# Designing a minibinder against an HTH cro/C1-type domain protein

A site that combines exposed backbone, greasy side chains and charged groups poses a chemical problem: a binder has to cover the nonpolar surface while replacing the hydrogen bonds that polar groups would otherwise make with water. The site here belonged to an HTH cro/C1-type domain-containing protein from unclassified Desulfobulbaceae, and the binder was a 64-residue miniprotein. All structures and binding effects described here were computed, and none was measured.

Target sequence: MNLQTINDINGKAEYVLIPVQVFEALKEQIEDELAGLEAWADQEEDFVNFDPADYVENPVALARIQAQVKQIDLARHMKVTQSYISKLEHADHVSDEAMQKISAALREMRRS

Starting binder sequence: SYSIKEAIIEAADFYLELGEILTIKFKIEYDEEKDVDILYLIADYEVDGEIYRSFFAFIVDLEN

In the starting model, the binder's first strand ran alongside a target loop, with binder Ile24 and Phe26 making backbone hydrogen bonds to target Phe50 and Val48. The binder's helix lay against target Pro52, Tyr55 and Ile65, and its second and third strands reached target Trp40 and Ala41. Every swap below was made in the binder, and each variant was compared with the working design, the best one up to that point.

1. With tryptophan in place of Lys25, predicted binding was reduced. This first-strand lysine had rested against the target's Phe47 and Asn49 and hydrogen-bonded to the backbone of its Ala41. A bulky indole probably could not imitate that slender, flexible reach, though the variant gave no reliable complex to inspect. Lysine stayed.

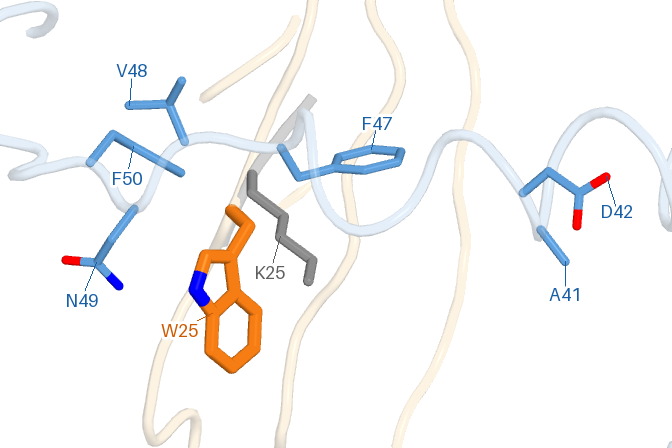
Tryptophan in place of Lys25 near target Ala41, Phe47 and Asn49, with the old side chain gray, the new one orange and target residues blue. In every panel, a dashed line is a polar contact in that particular model; only those that persist from model to model count as bonds in the text.

2. Tyrosine in place of Gly19, leucine in place of Ile42 and arginine in place of Ala57 were together disfavored by the calculation. Ile42, on the second strand, had nestled against the target's Trp40, Ala41 and Phe47. Gly19, in a loop, had no lasting contact, and third-strand Ala57 only grazed the target. The variant could not be placed with confidence, so no single swap could be blamed, and all were dropped.

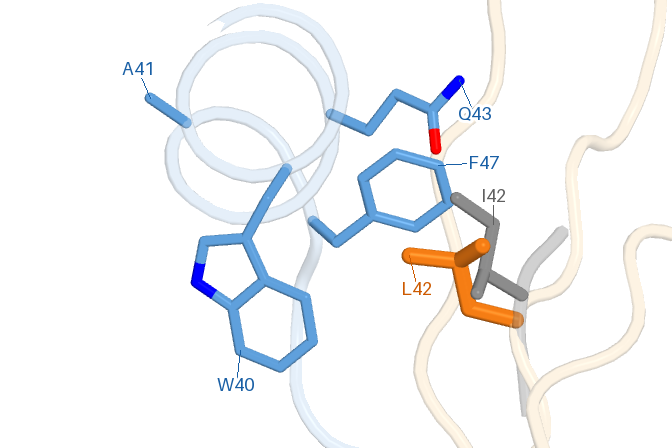
Leucine in place of Ile42, with target Trp40, Ala41 and Phe47.

3. A variant with valine in place of Ile8, glycine in place of Ile24 and threonine in place of Phe55 was less likely to bind, by the model. Helix residue Ile8 and strand residue Ile24 had both covered the target's Phe50 and Pro52, while third-strand Phe55 lay against its Leu37, Trp40 and Ala41. Each swap removed nonpolar surface, which may explain why no dependable binding arrangement emerged. The working design stood.

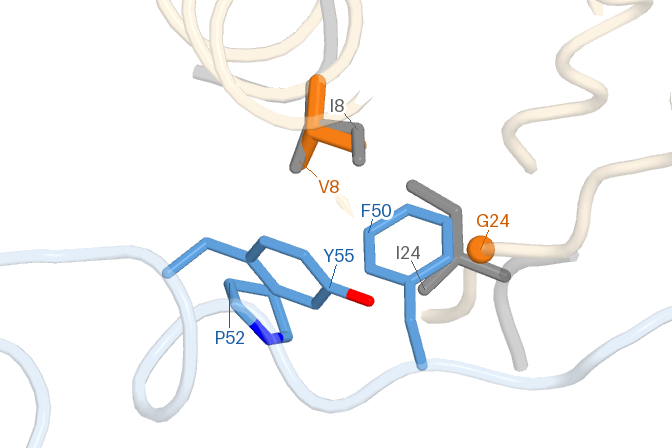
Glycine in place of Ile24 and valine in place of Ile8, with target Phe50, Pro52 and Tyr55.

4. Asparagine in place of Leu18 and asparagine in place of Ala57 left predicted binding essentially unchanged. Neither original residue had much hold on the target. Asn18, in the helix, merely brushed the target's Arg64, Lys70 and Gln71, and Asn57 found no consistent partner. Binder Lys5 lost its salt bridge to target Glu57 without evident cost. Neither swap was kept.

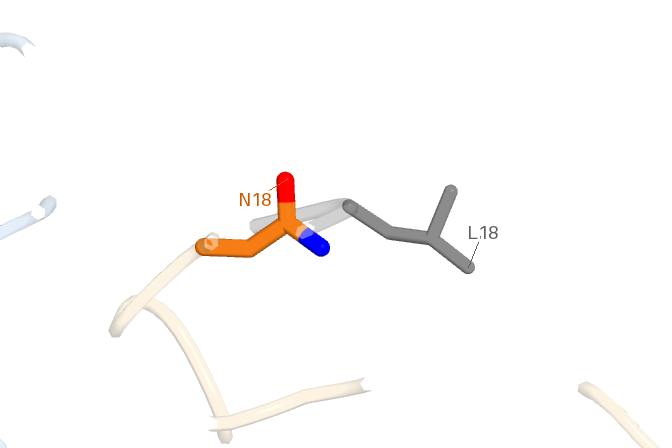
Asparagine in place of Leu18, with the old binder laid onto the new pose and no target residue near enough to draw.

5. Predicted affinity was about the same with aspartate in place of Leu18, leucine in place of Glu20 and valine in place of Ile59. Leu20, on the first strand, settled against the target's Gln68, which the glutamate had only skimmed, while Asp18 and Val59 contributed little contact. Binder Phe14 gained target Ile9, but binder Leu16 lost Gln68 and binder Asp13 lost its salt bridge to target Arg64. Gains and losses may have cancelled, and the swaps were set aside.

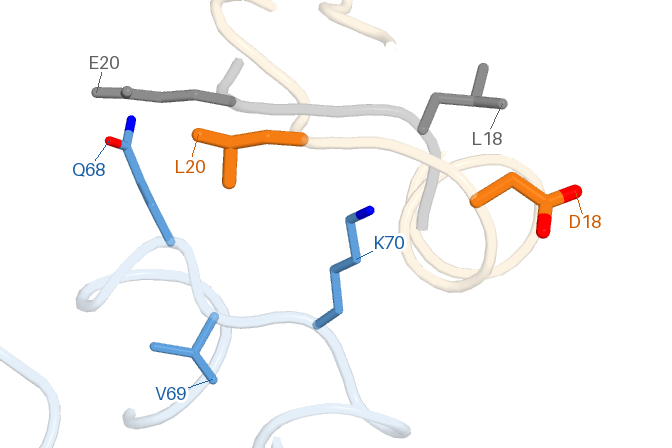
Leucine in place of Glu20 and aspartate in place of Leu18, with target Gln68, Val69 and Lys70.

6. Phenylalanine in place of Leu18, with leucine in place of Phe55, was expected to reduce affinity. Leu18 had no regular partner, whereas Phe55 had offered a broad ring to the target's Leu37, Trp40 and Ala41. Leucine may have filled that space less well, but the complex was too uncertain to separate the two effects. Both swaps were discarded.

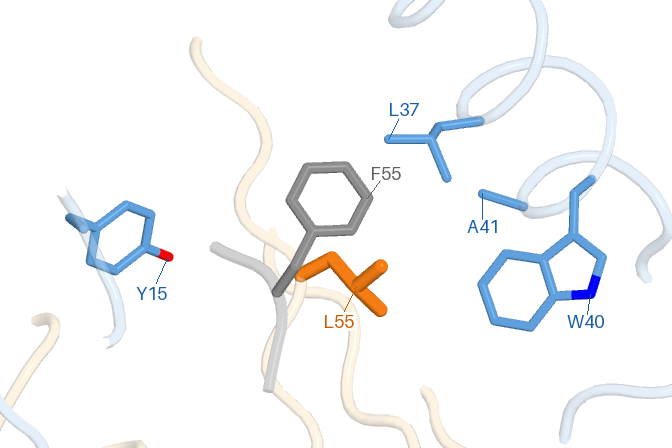
Leucine in place of Phe55, with target Tyr15, Leu37, Trp40 and Ala41.

7. The calculation disfavored aspartate in place of Leu18, methionine in place of Arg53 and methionine in place of Phe55. Third-strand Arg53 had formed salt bridges with the target's Glu38 and Asp42, which uncharged methionine cannot do, and the nearby Phe55 ring was gone too. Since Asp18 had appeared in the neutral variant 5, the methionines were the likelier cause, although no trustworthy complex was obtained. Nothing was carried forward.

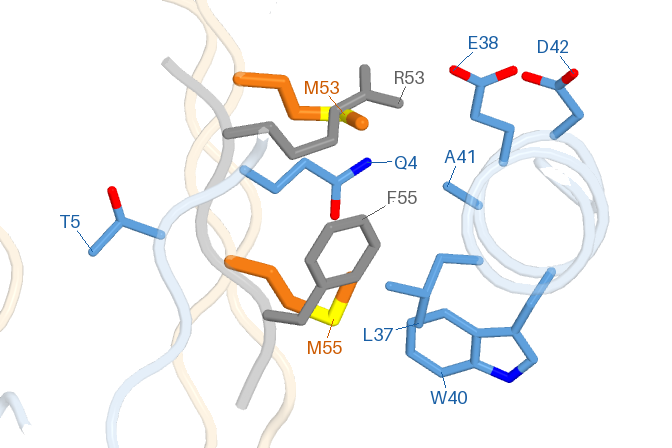
Methionines in place of Arg53 and Phe55, with target Leu37, Glu38, Trp40, Ala41 and Asp42.

8. With asparagine in place of Asp13, predicted binding was improved. This helix aspartate had formed a salt bridge with the target's Arg64 but also sat near its negatively charged Glu89. Asparagine hydrogen-bonded to Arg64 without carrying a charge, so it probably kept a useful partner while escaping repulsion. Nearby packing rearranged: binder Ile9 gained target Val56, and binder Phe26 traded target Phe50 for Tyr55. This became the working design.

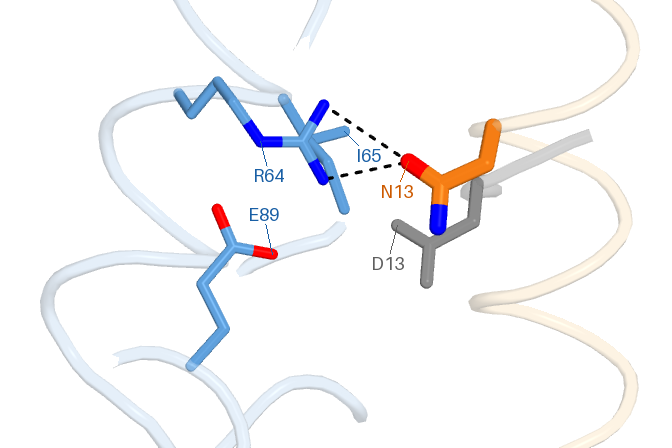
Asparagine in place of Asp13, with target Arg64, Ile65 and Glu89.

9. Glutamate in place of Lys25 made predicted affinity much lower. The lysine had still been touching the target's Phe47 and hydrogen-bonding to the backbone of its Ala41. A carboxylate cannot donate that bond, and it would bring negative charge toward the target's Asp42 and Glu44. That explanation remained an inference, since the model found no convincing placement. The swap was rejected.

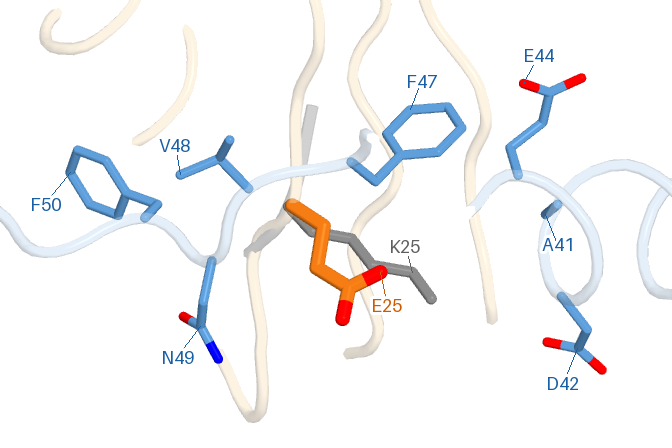
Glutamate in place of Lys25, with target Ala41, Asp42, Glu44 and Phe47.

10. Lysine in place of Glu20 and alanine in place of Lys25 gave a variant far less likely to bind, by the model. Glu20 had made only glancing contact with the target's Gln68 and Arg111. Alanine could not supply the hydrogen bond from Lys25 to target Ala41, and perhaps nothing here compensated. With two swaps and no well-defined complex, the cause stayed open, and the working design was retained.

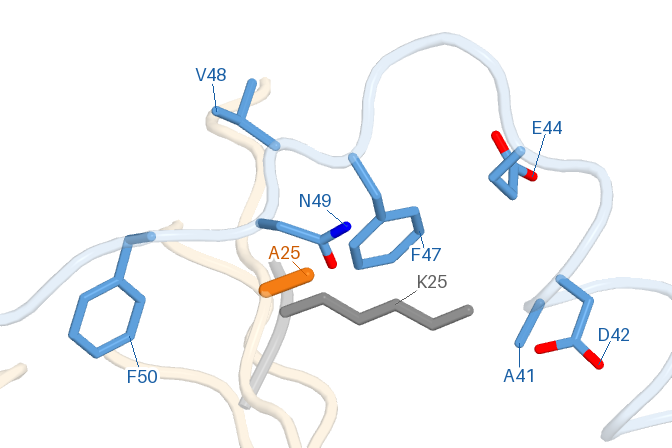
Alanine in place of Lys25, with target Ala41, Phe47, Val48 and Asn49.

11. Predicted binding was reduced by tyrosine in place of Lys25 together with histidine in place of Ile59. Third-strand Ile59 had scarcely reached the target's Asn10, so suspicion fell mainly on the large ring introduced beside target Phe47, as with the earlier tryptophan. The variant's position on the target was too doubtful to confirm this, and it was dropped.

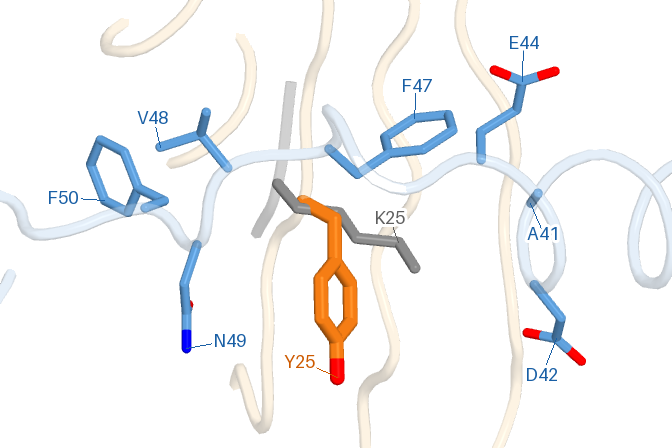
Tyrosine in place of Lys25, with target Ala41, Phe47 and Asn49.

12. Leucine in place of Ala12 and alanine in place of Lys25 were favored by the calculation. In the helix, Ala12 had touched the target's Ile65, while the longer leucine spanned both Ile65 and Pro52. Ala25 gave up the hydrogen bond to target Ala41 but lay against the loop residues Phe47, Val48 and Asn49. The binder resettled, its Phe26 regaining target Phe50 and its Lys27 hydrogen-bonding to the backbone of target Gln43. Because Ala25 had also appeared in the disfavored variant 10, its value seemed to depend on its company, perhaps on the extra helix packing. Both swaps entered the working design.

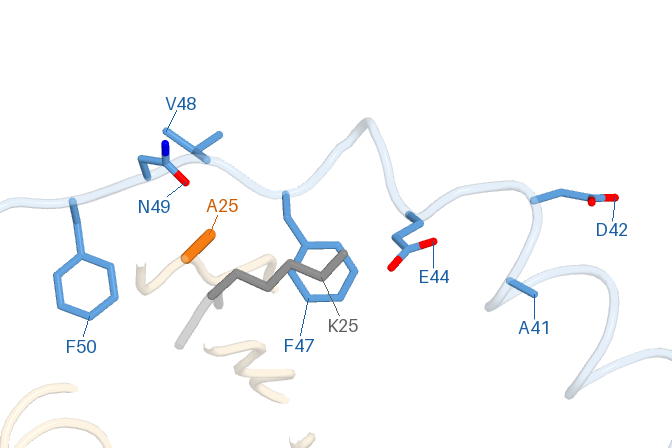
Alanine in place of Lys25, with target Phe47, Val48, Asn49 and Phe50.

13. Valine in place of Ala25, combined with arginine in place of Glu29, was expected to reduce affinity sharply. Ala25 had sat against the target's Phe47, Val48 and Asn49, where a branched side chain might have crowded the paired backbones. Glu29, farther along the strand, had hardly met target Gln43, but its charge reversal could also have mattered. No credible complex resulted, and neither swap was kept.

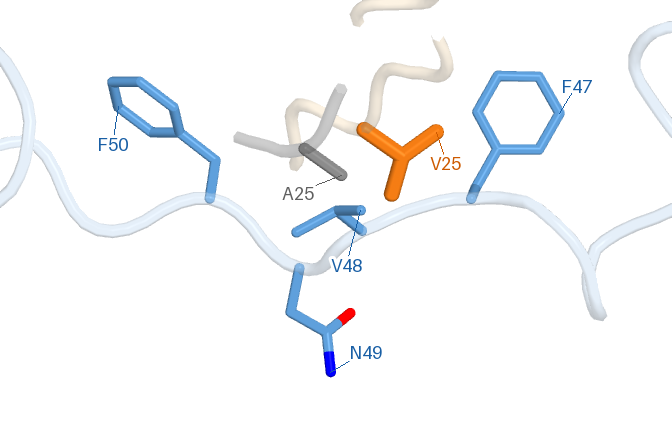
Valine in place of Ala25, with target Phe47, Val48 and Asn49.

14. Predicted affinity was lower with valine in place of Ile8. Valine still touched the target's Phe50 and Tyr55, but the binder moved and its Lys27 lost the hydrogen bond to target Gln43. Being one carbon smaller, valine presumably filled the space beside the aromatic rings less completely. An unchanged set of neighbors need not mean an equally good fit. Isoleucine stayed.

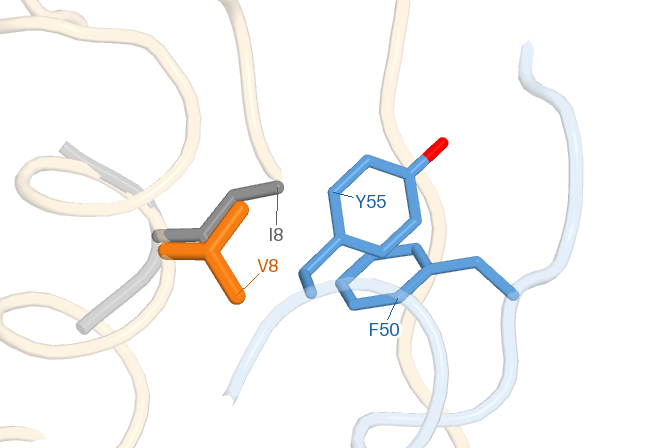
Valine in place of Ile8, with target Phe50 and Tyr55.

15. Arginine in place of Ala25 and leucine in place of Tyr40 were strongly disfavored by the calculation. Arg25 gained a salt bridge with the target's Glu44, while second-strand Leu40 kept target Trp40 but lost the tyrosine's contact with Phe47. As the binder repositioned, its Ile24 lost backbone pairing with target Phe50, and its Leu12 left target Pro52. The new salt bridge apparently could not pay for those losses, and the variant was discarded.

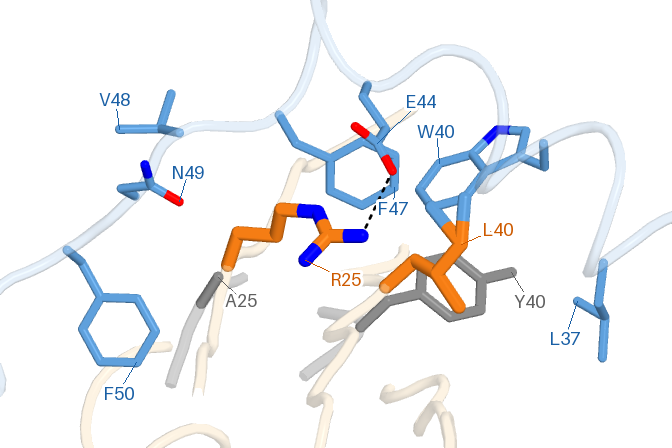
Arginine in place of Ala25 and leucine in place of Tyr40, with target Trp40, Glu44, Phe47 and Phe50.

16. A variant with lysine in place of Glu20, leucine in place of Ile24 and valine in place of Leu41 was more likely to bind, by the model. Leu24 preserved the backbone pairing and side-chain contact with the target's Phe50 and also reached its Pro52. Second-strand Val41 still met Phe50, and Lys20 loosened contact with target Gln68. The binder shifted, its Ala25 losing target Val48 and Asn49. A better fit around Phe50 and Pro52 was plausible, though no swap was tested alone. All three joined the working design.

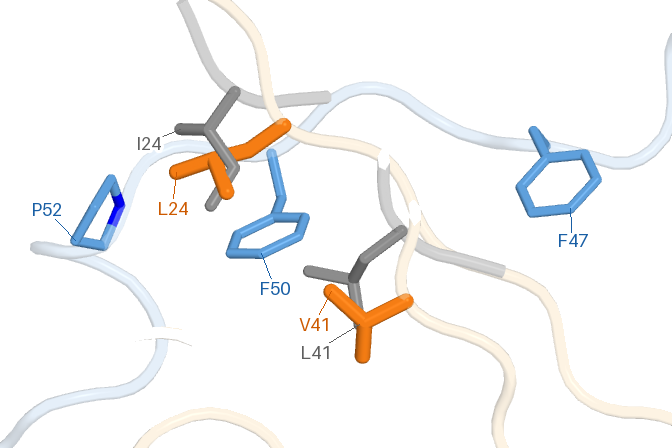
Leucine in place of Ile24 and valine in place of Leu41, with target Phe47, Phe50 and Pro52.

17. Predicted binding was greatly reduced with valine in place of Lys5, leucine in place of Lys20 and methionine in place of Phe55. Helix residue Lys5 had laid its chain against the target's Tyr55 and formed a salt bridge with its Glu57, and short, uncharged valine is suited to neither role. Lys20 made little contact, and Phe55 by now had no stable partner. Losing Lys5 was thus the leading suspect, although variant 4 had tolerated loss of the salt bridge and this complex was poorly defined. The working design stood.

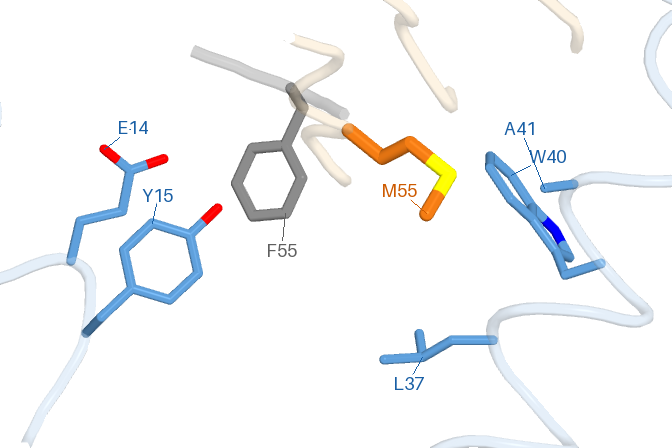
Methionine in place of Phe55, with target Tyr15, Leu37, Trp40 and Ala41.

18. Isoleucine in place of Leu16, arginine in place of Ile42 and threonine in place of Phe55 were expected to enhance affinity. Ile16, in the helix, kept the target's Ile65 and Gln68 and added its Val69 and Lys70. Arg42 maintained contact with target Phe47, which Thr55 touched lightly. Binder Ile9 also regained target Val56, and binder Ile21 came against target Gln68. The wider helix contact may have helped, but the credit could not be divided. Thr55 had been part of the disfavored variant 3, when the phenylalanine still had partners to lose. All three swaps were kept.

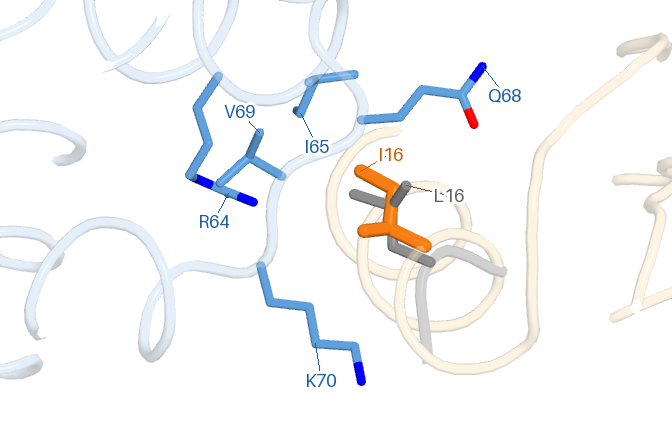
Isoleucine in place of Leu16 near target Ile65, Gln68, Val69 and Lys70, with the old binder laid onto the new pose.

Variant 18 was the best design overall, with a confidently modelled interface and predicted binding far improved over the start. It carried Leu12, Asn13, Ile16, Lys20, Leu24, Ala25, Val41, Arg42 and Thr55.

Final binder sequence: SYSIKEAIIEALNFYIELGKILTLAFKIEYDEEKDVDILYVRADYEVDGEIYRSTFAFIVDLEN

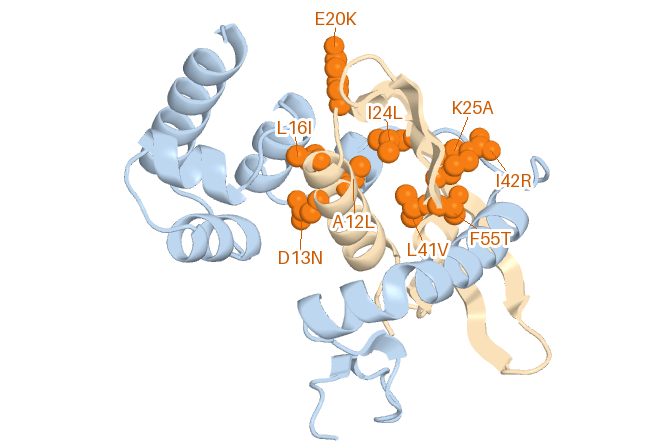
The final complex, with the target pale blue, the binder pale orange and side chains that differ from the start as orange spheres.

For this target, the predictions favored a paired strand backed by close nonpolar packing. Binder positions 24 and 26 made backbone hydrogen bonds to target Phe50 and Val48. Around the target's Phe50, Pro52, Tyr55 and Ile65, the favored binder side chains were isoleucine at 8, leucine at 12 and 24, phenylalanine at 26 and valine at 41. Binder Ile16 extended that surface toward target Val69 and Lys70, while binder Ala25, Lys27, Tyr40 and Arg42 surrounded target Phe47.

At the polar margins, the predictions favored neutral asparagine at binder position 13, facing target Arg64. The best design also paired binder Lys5 with target Glu57 and binder Glu17 with target Lys70. The calculation argued against shrinking binder Ile8, against aromatic or acidic side chains at binder position 25, where alanine served only in the right company, and against gaining a salt bridge at the expense of backbone pairing.